Redesigning a helical minibinder against a Fis-like DNA-binding protein, one candidate at a time

The target is a putative Fis-like DNA-binding protein from Gammaproteobacteria.

Target sequence: MNGKLLKVHTKDALDNYFDNLNGQKPGDLYSLVLGQVEEPLFKVVMNYTNGNQSRASQILGINRGTLRKKLKTYSITS

Starting binder sequence: EEEEEEEEEEAEDEDEDDEDMSDAAKQLRKARRSFEKTAAKLVKKIEKAQEKAAGGDPEAEKALDKLMKRLAKLLSDFSDRMVELVEELKKS

A model of the two together, with the target as the first chain:
Amino acid sequence: MNGKLLKVHTKDALDNYFDNLNGQKPGDLYSLVLGQVEEPLFKVVMNYTNGNQSRASQILGINRGTLRKKLKTYSITS
Amino acid sequence: EEEEEEEEEEAEDEDEDDEDMSDAAKQLRKARRSFEKTAAKLVKKIEKAQEKAAGGDPEAEKALDKLMKRLAKLLSDFSDRMVELVEELKKS
């Protein structure tokens, strides 16, 4: 399970996307793919930094405001 | 009413100083950026193949299948890389 966590979640998301394709726009596919990777990654990094958003944003390579927005989107509350 | 940022408080969040990042953190950022660029290109190719396959073109259906396998491989490789880098970060 260690090296396969992201892969498992991503596979389920991709299967669901193509099973329920209703003329969704290309940006929706990219956002779906990115979100499946970002959500578990952000959870692990936030746990590693004990909720320190400044350190987490530095590790993730995004600014702090973007991180806060994405954490709300994924409902991550360390 | 807006205060000048010249006050002598240390606003760590305003100085995005990459020089303080560990090697593992720098590699994580680089890997993430590379993945986003490659994934964006691959998604565009998948979208175009879907349009042609919707028209019943068997060549487009084969192309779509290959592109989906490449996307799955890209995600699997990135997942393995991320796990590896996060483990290195924890050891640091």

Every structure here is a computer model, and every effect was computed, by comparing how favorably a structure prediction model rated each interface, not measured in a lab.

The first candidate carried a single edit, D to G at position 20, in the binder's second helix. The model said it weakened the predicted interface with the target. The starting binder had no reliable predicted placement on the target, and neither did this candidate, so there are no contacts to explain the drop. D20 stayed.

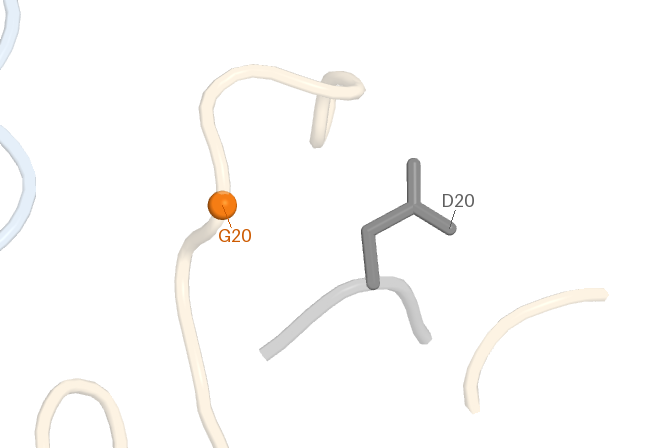
Close-up of D to G at position 20, with the old binder laid onto the new pose, the old side chain in gray and the new one in orange; no target residue (blue) is close enough to be drawn. In every panel, a dashed line is a polar contact in that particular model; a bond that most other predictions lack is treated as absent in the text.

Next came L to F at position 89, in the binder's fourth helix. Following this edit, the modelled complex showed impaired binding. Again neither version settled into a dependable pose, so the contacts can't say why the larger aromatic ring did less well than leucine. The starting design remained the incumbent.

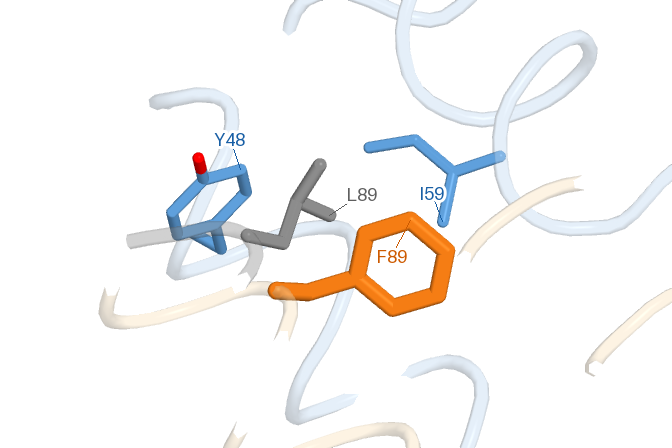
Close-up of L to F at position 89, with target residues Y48 and I59.

Another candidate changed the same spot along with its neighbor: L to W at position 89 and K to Y at position 90. Model output for the pair was impaired predicted binding to the target. With no trustworthy pose before or after, the two edits can't be separated, and neither was kept.

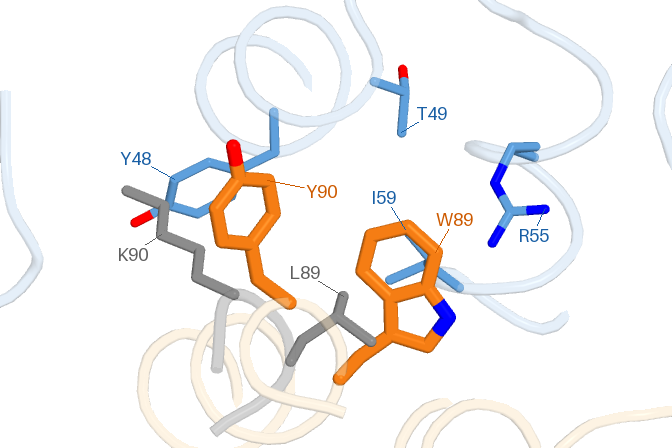
Close-up of L to W at position 89 and K to Y at position 90, with target residues Y48, T49, R55 and I59.

Four edits then arrived together: D to V at position 20, L to K at position 28, F to L at position 78 and K to F at position 90. The predicted effect on binding was listed as unfavorable. They span the second, third and fourth helices, and without a reliable pose no one of them can be blamed. The incumbent was still the starting design.

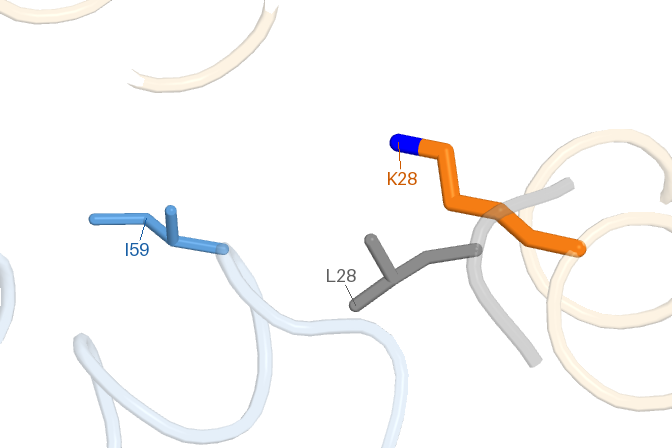
Close-up of L to K at position 28, with the old binder laid onto the new pose, near target residue I59.

The following candidate had E to N at position 47, in the third helix. With this edit included, the binder was predicted to underperform the incumbent. The swap shortens the side chain and removes its negative charge, but no contacts were resolved well enough to show which mattered. E47 stayed.

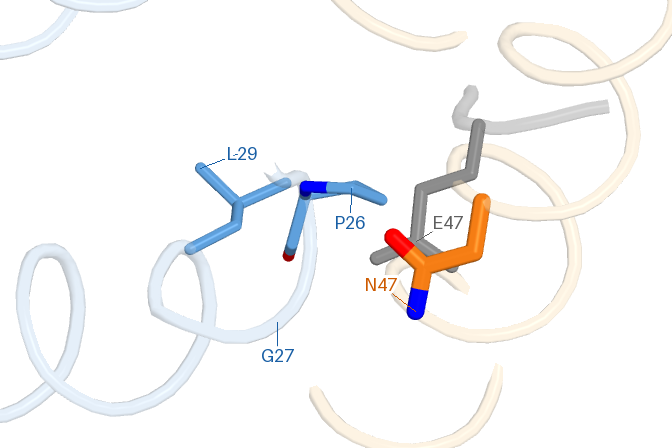
Close-up of E to N at position 47, with target residues P26, G27 and L29.

Consider A to L at position 39, also in the third helix. Relative to the incumbent, the predicted affinity for the target was raised. The binder now had a usable pose, in which L39 sat against the target's Y30, V33 and L34. Leucine probably helped by offering more greasy surface than alanine to a largely greasy patch. The edit was carried forward, making this the new incumbent.

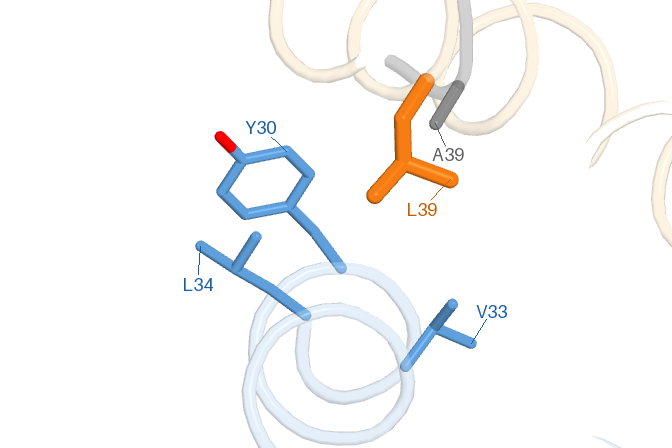
Close-up of A to L at position 39, with target residues Y30, V33 and L34.

On top of L39, the next candidate combined E to L at position 6, in the first helix, with D to E at position 18, in the second. The model said the pair left the predicted interface about as it was. None of the four side chains, old or new, made a consistent contact with the target, which fits the flat result. Neither edit was kept.

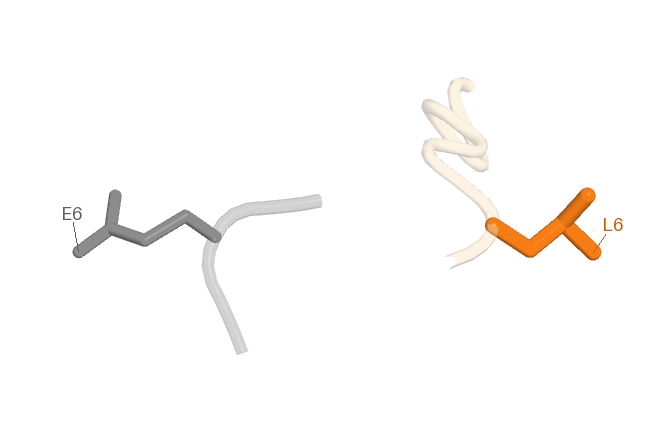
Close-up of E to L at position 6, with the old binder laid onto the new pose; no target residue is close enough to be drawn.

Two third-helix edits followed, R to V at position 29 and E to Y at position 36. After them, the modelled complex showed impaired binding. In the incumbent, R29 rested on the target's G61, while E36 leaned on L34 but sat near E38, which carries the same charge. The new version lost its dependable pose, so removing that like-charge pair brought no visible gain. Both original residues stayed.

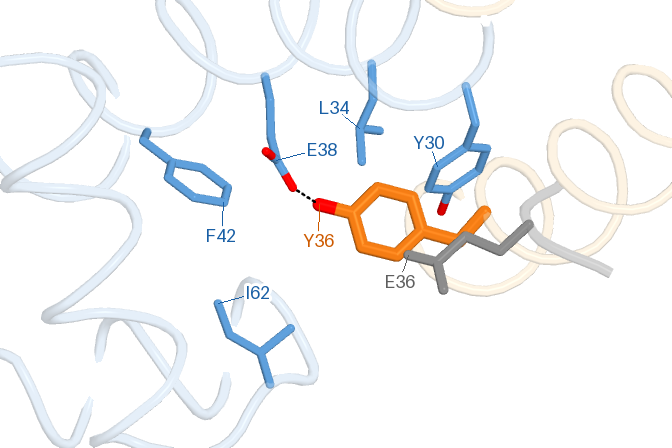
Close-up of E to Y at position 36, with target residues Y30, L34, E38, F42 and I62.

Another candidate made four edits: L to I at position 39, L to V at position 71, F to D at position 78 and L to Q at position 89. Model output was much poorer predicted binding to the target. The incumbent's L39 had covered Y30, V33 and L34, L71 had touched L14, F78 had met V37 and L89 had met Y48. The reliable pose vanished. Putting charge at 78 and polarity at 89 may have cost greasy contact, but the four edits can't be untangled. All were dropped.

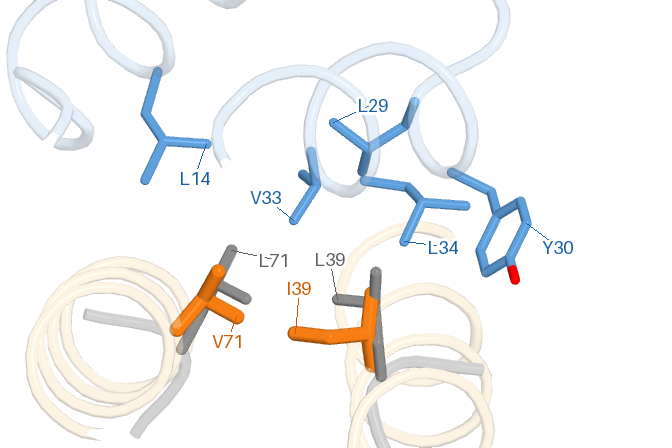
Close-up of L to I at position 39 and L to V at position 71, with target residues L14, L29, Y30, V33 and L34.

Then came E to F at position 47 with V to Y at position 83, in the fourth helix. The entry for this pair listed its predicted effect on binding as unfavorable. Before, E47 lay against the target's P26 and its side chain hydrogen-bonded to the backbone of G27, while V83 touched G3. Phenylalanine can't make that side-chain hydrogen bond, a likely part of the loss, though V83 changed too. The incumbent held.

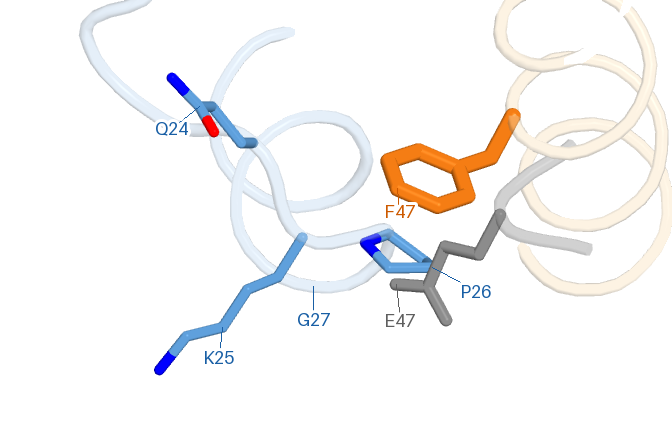
Close-up of E to F at position 47, with target residues Q24, K25, P26 and G27.

Next were A to V at position 11, in the first helix, and M to L at position 68, in the fourth. With both included, the binder was predicted to track the incumbent closely. Position 11 had no consistent target contact either way, and both M68 and L68 rested on F18, one greasy side chain standing in for another. L71 also picked up V33, without a clear benefit. Neither edit was kept.

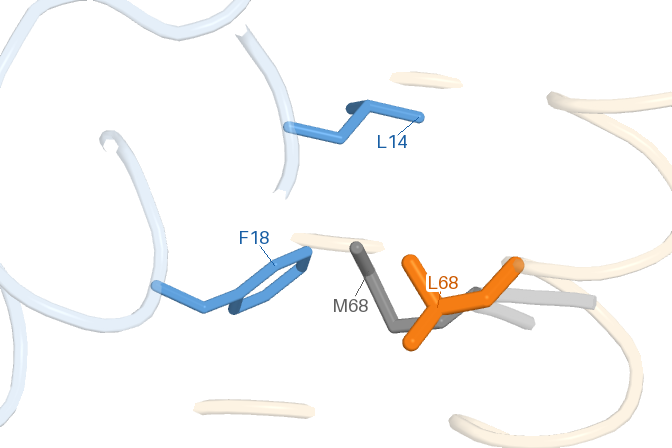
Close-up of M to L at position 68, with target residues L14 and F18.

Consider four edits at once: R to Q at position 29, A to Y at position 72, S to Y at position 76 and M to L at position 82. Relative to the incumbent, the predicted affinity was raised by a wide margin. Q29 kept G61, added L60 and hydrogen-bonded to the backbone of Q58 and I59, which suits its polar side chain. L82 stayed on L41, and L71 gained V33. Neither new tyrosine made a consistent contact yet, and R32 lost a hydrogen bond to the backbone of G61. The credit can't be divided, but all four edits were carried forward.

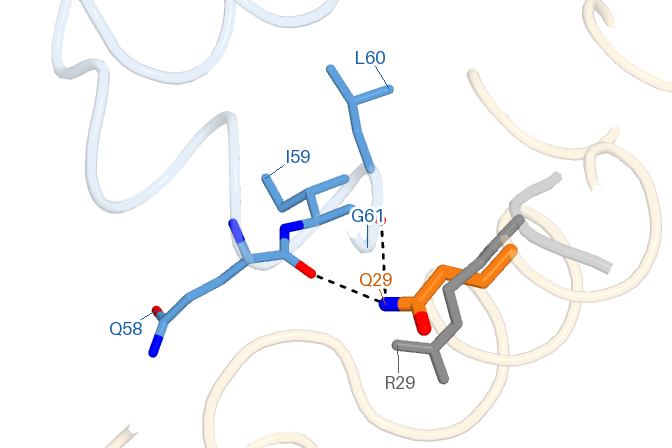
Close-up of R to Q at position 29, with target residues Q58, I59, L60 and G61.

The next candidate added L to V at position 75 and F to Y at position 78. The model said the pair strengthened the predicted interface. V75 kept T10 but let go of V33, and Y78 stayed on V37. The visible gains lay elsewhere: Y72 now hydrogen-bonded to the target's D15, R32 reached F42 and L82 reached M1, while Q50 lost F18. Which edit prompted these shifts isn't clear. Both joined the incumbent.

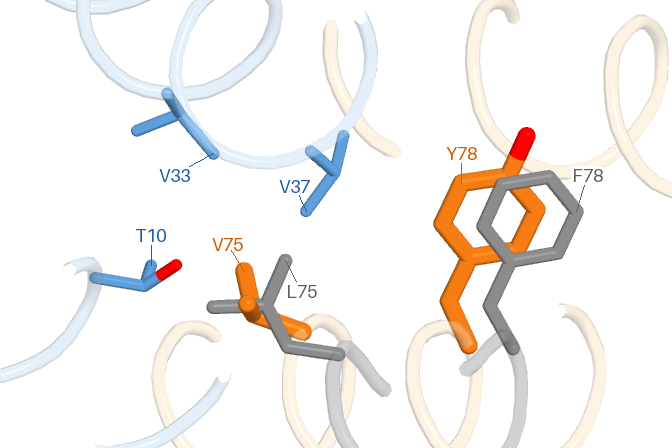
Close-up of L to V at position 75 and F to Y at position 78, with target residues T10, V33 and V37.

L to M at position 28 and F to L at position 35 came next, both in the third helix. Following them, the modelled complex showed badly impaired binding. L28's contact with L41 thinned to marginal touches on L41 and I59, while L35 still met V37. Nearby, R32 lost L41 and F42, and E36 lost L34; Q50's regained contact with F18 didn't make up for it. The edits were dropped together, so neither can be singled out.

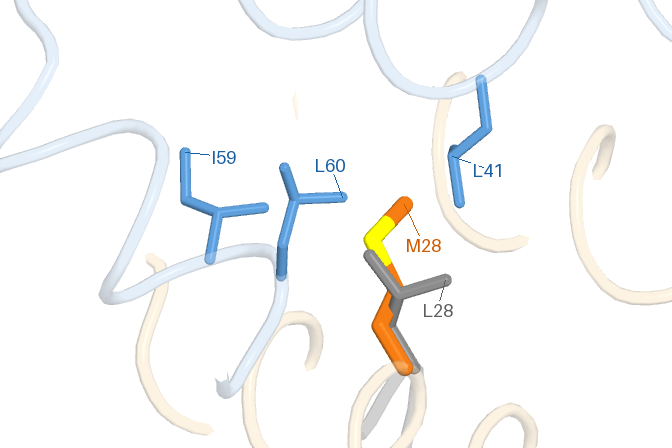
Close-up of L to M at position 28, with target residues L41, I59 and L60.

A single edit followed, D to E at position 13, in a binder loop. Model output was essentially unaltered predicted binding to the target. Neither side chain made a consistent contact, and the negative charge was preserved. D13 stayed.

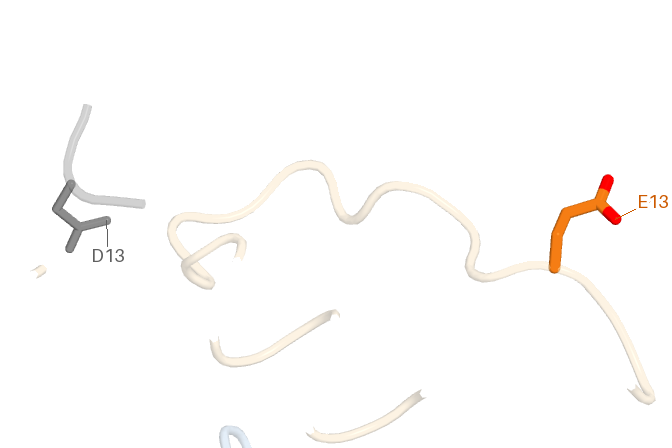
Close-up of D to E at position 13, with the old binder laid onto the new pose; no target residue is close enough to be drawn.

Another candidate paired D to E at position 15, in the second helix, with S to L at position 79, in the fourth. The entry listed the predicted effect on binding as favorable. Position 15 touched nothing consistently before or after. S79 had rested on L6 and K7; L79 kept both and added V37, so its larger greasy side chain is the likelier contributor, though not an isolated one. Y72 also gained a hydrogen bond to the backbone of D15 in the target. Both edits were carried forward.

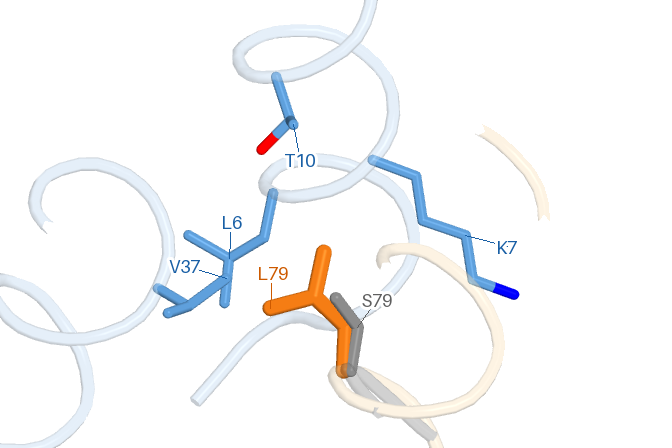
Close-up of S to L at position 79, with target residues L6, K7, T10 and V37.

Then came E to D at position 9, in the first helix, with F to Y at position 35. With these included, the binder was predicted to underperform the incumbent by a wide margin. Position 9 had no consistent contact in either version. F35 had lain against V37, whereas Y35 only grazed V33 and L34. Q29 lost its hydrogen bond to the backbone of I59, and Y72 lost K11 and its bond to the backbone of D15. Phenylalanine's bulk and greasiness may both matter here, since smaller leucine and more polar tyrosine each appeared in a losing pair. F35 and E9 stayed.

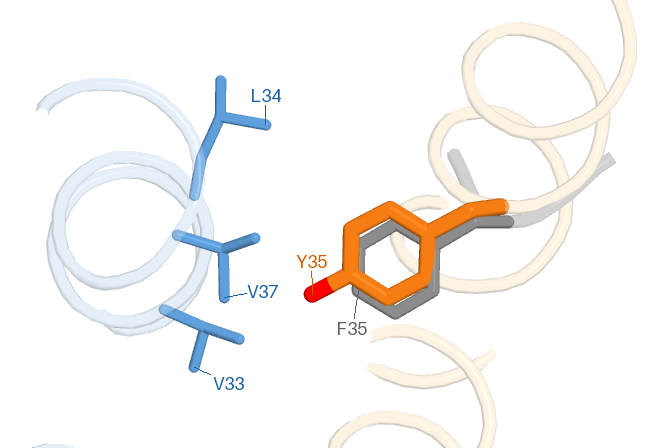
Close-up of F to Y at position 35, with target residues V33, L34 and V37.

Consider E to Q at position 47 with V to A at position 83. Relative to the incumbent, the predicted affinity was lowered. E47 had only light contact with P26 and G27, and Q47 had equally light contact with G27 and L29. V83 had sat on M1, which smaller A83 merely grazed, a plausible source of loss. R32 also lost F42, and V86 lost M1. Neither edit was kept.

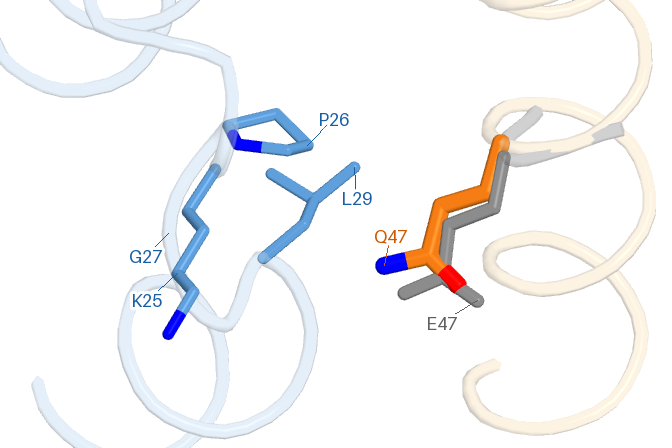
Close-up of E to Q at position 47, with target residues K25, P26, G27 and L29.

The next candidate joined D to G at position 13 with Y to A at position 72. The model said the pair greatly weakened the predicted interface. Y72 had covered K11, L14 and F18 and hydrogen-bonded to D15, through both its side chain and its backbone; alanine's small side chain can do neither job well. D13 had no consistent contact, but the reliable pose disappeared, so a share of the loss could still belong to glycine. Both edits were dropped.

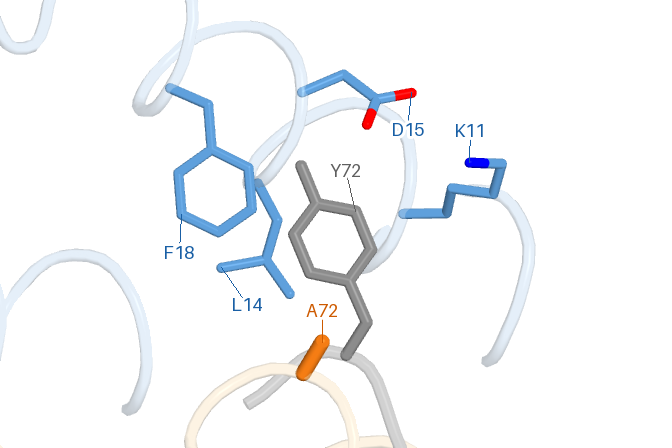
Close-up of Y to A at position 72, with target residues K11, L14, D15 and F18.

That left the candidate with E15 and L79 as the overall best, predicted to bind far better than the starting design. It also carries Q29, L39, Y72, V75, Y76, Y78 and L82.

Final binder sequence: EEEEEEEEEEAEDEEEDDEDMSDAAKQLQKARRSFEKTLAKLVKKIEKAQEKAAGGDPEAEKALDKLMKRLYKLVYDYLDRLVELVEELKKS

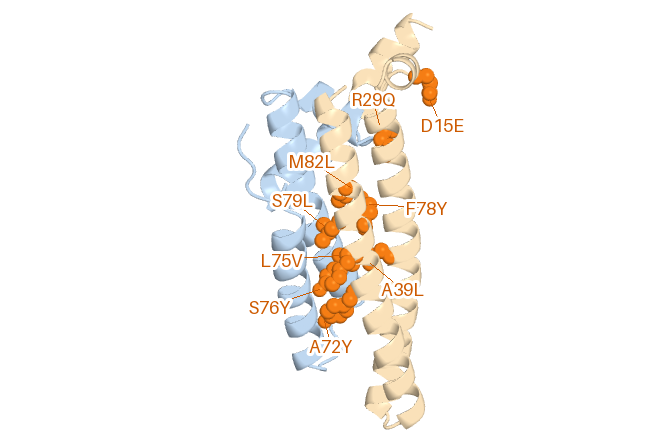
The whole final complex, with the target in pale blue, the binder in pale orange and the side chains that differ from the start as orange spheres.

What this target wants, as far as the predictions favor anything, is two binder helices, the third and fourth, presenting mostly greasy side chains with a few well-placed polar ones. The clearest single lesson is leucine at 39, against Y30 and V33. Leucine at 89, beside Y48 and I59, outdid phenylalanine alone, and tryptophan and glutamine also appeared only in losing groups. Phenylalanine at 35, on V37, and valine at 83, on M1, look worth keeping, though their replacements were always tested in company. Leucine at 79 probably helps by spanning L6, K7 and V37.

Among polar positions, glutamine at 29 suits the exposed backbone around Q58 and I59, and tyrosine at 72 combines ring contact with hydrogen bonding to D15; both arrived in groups, so their individual shares remain uncertain. Glutamate at 47 is best left alone: asparagine lost by itself, and phenylalanine and glutamine lost in pairs, though the contacts don't fully explain why. In the final model, R32 and D80 also form salt bridges with E38 and K7, pairings that no edit tested.

The predictions advise against shrinking Y72 to alanine or disturbing L28 and F35 together. They also suggest spending little effort on the first helix, where the edits tried touched nothing and none brought a gain.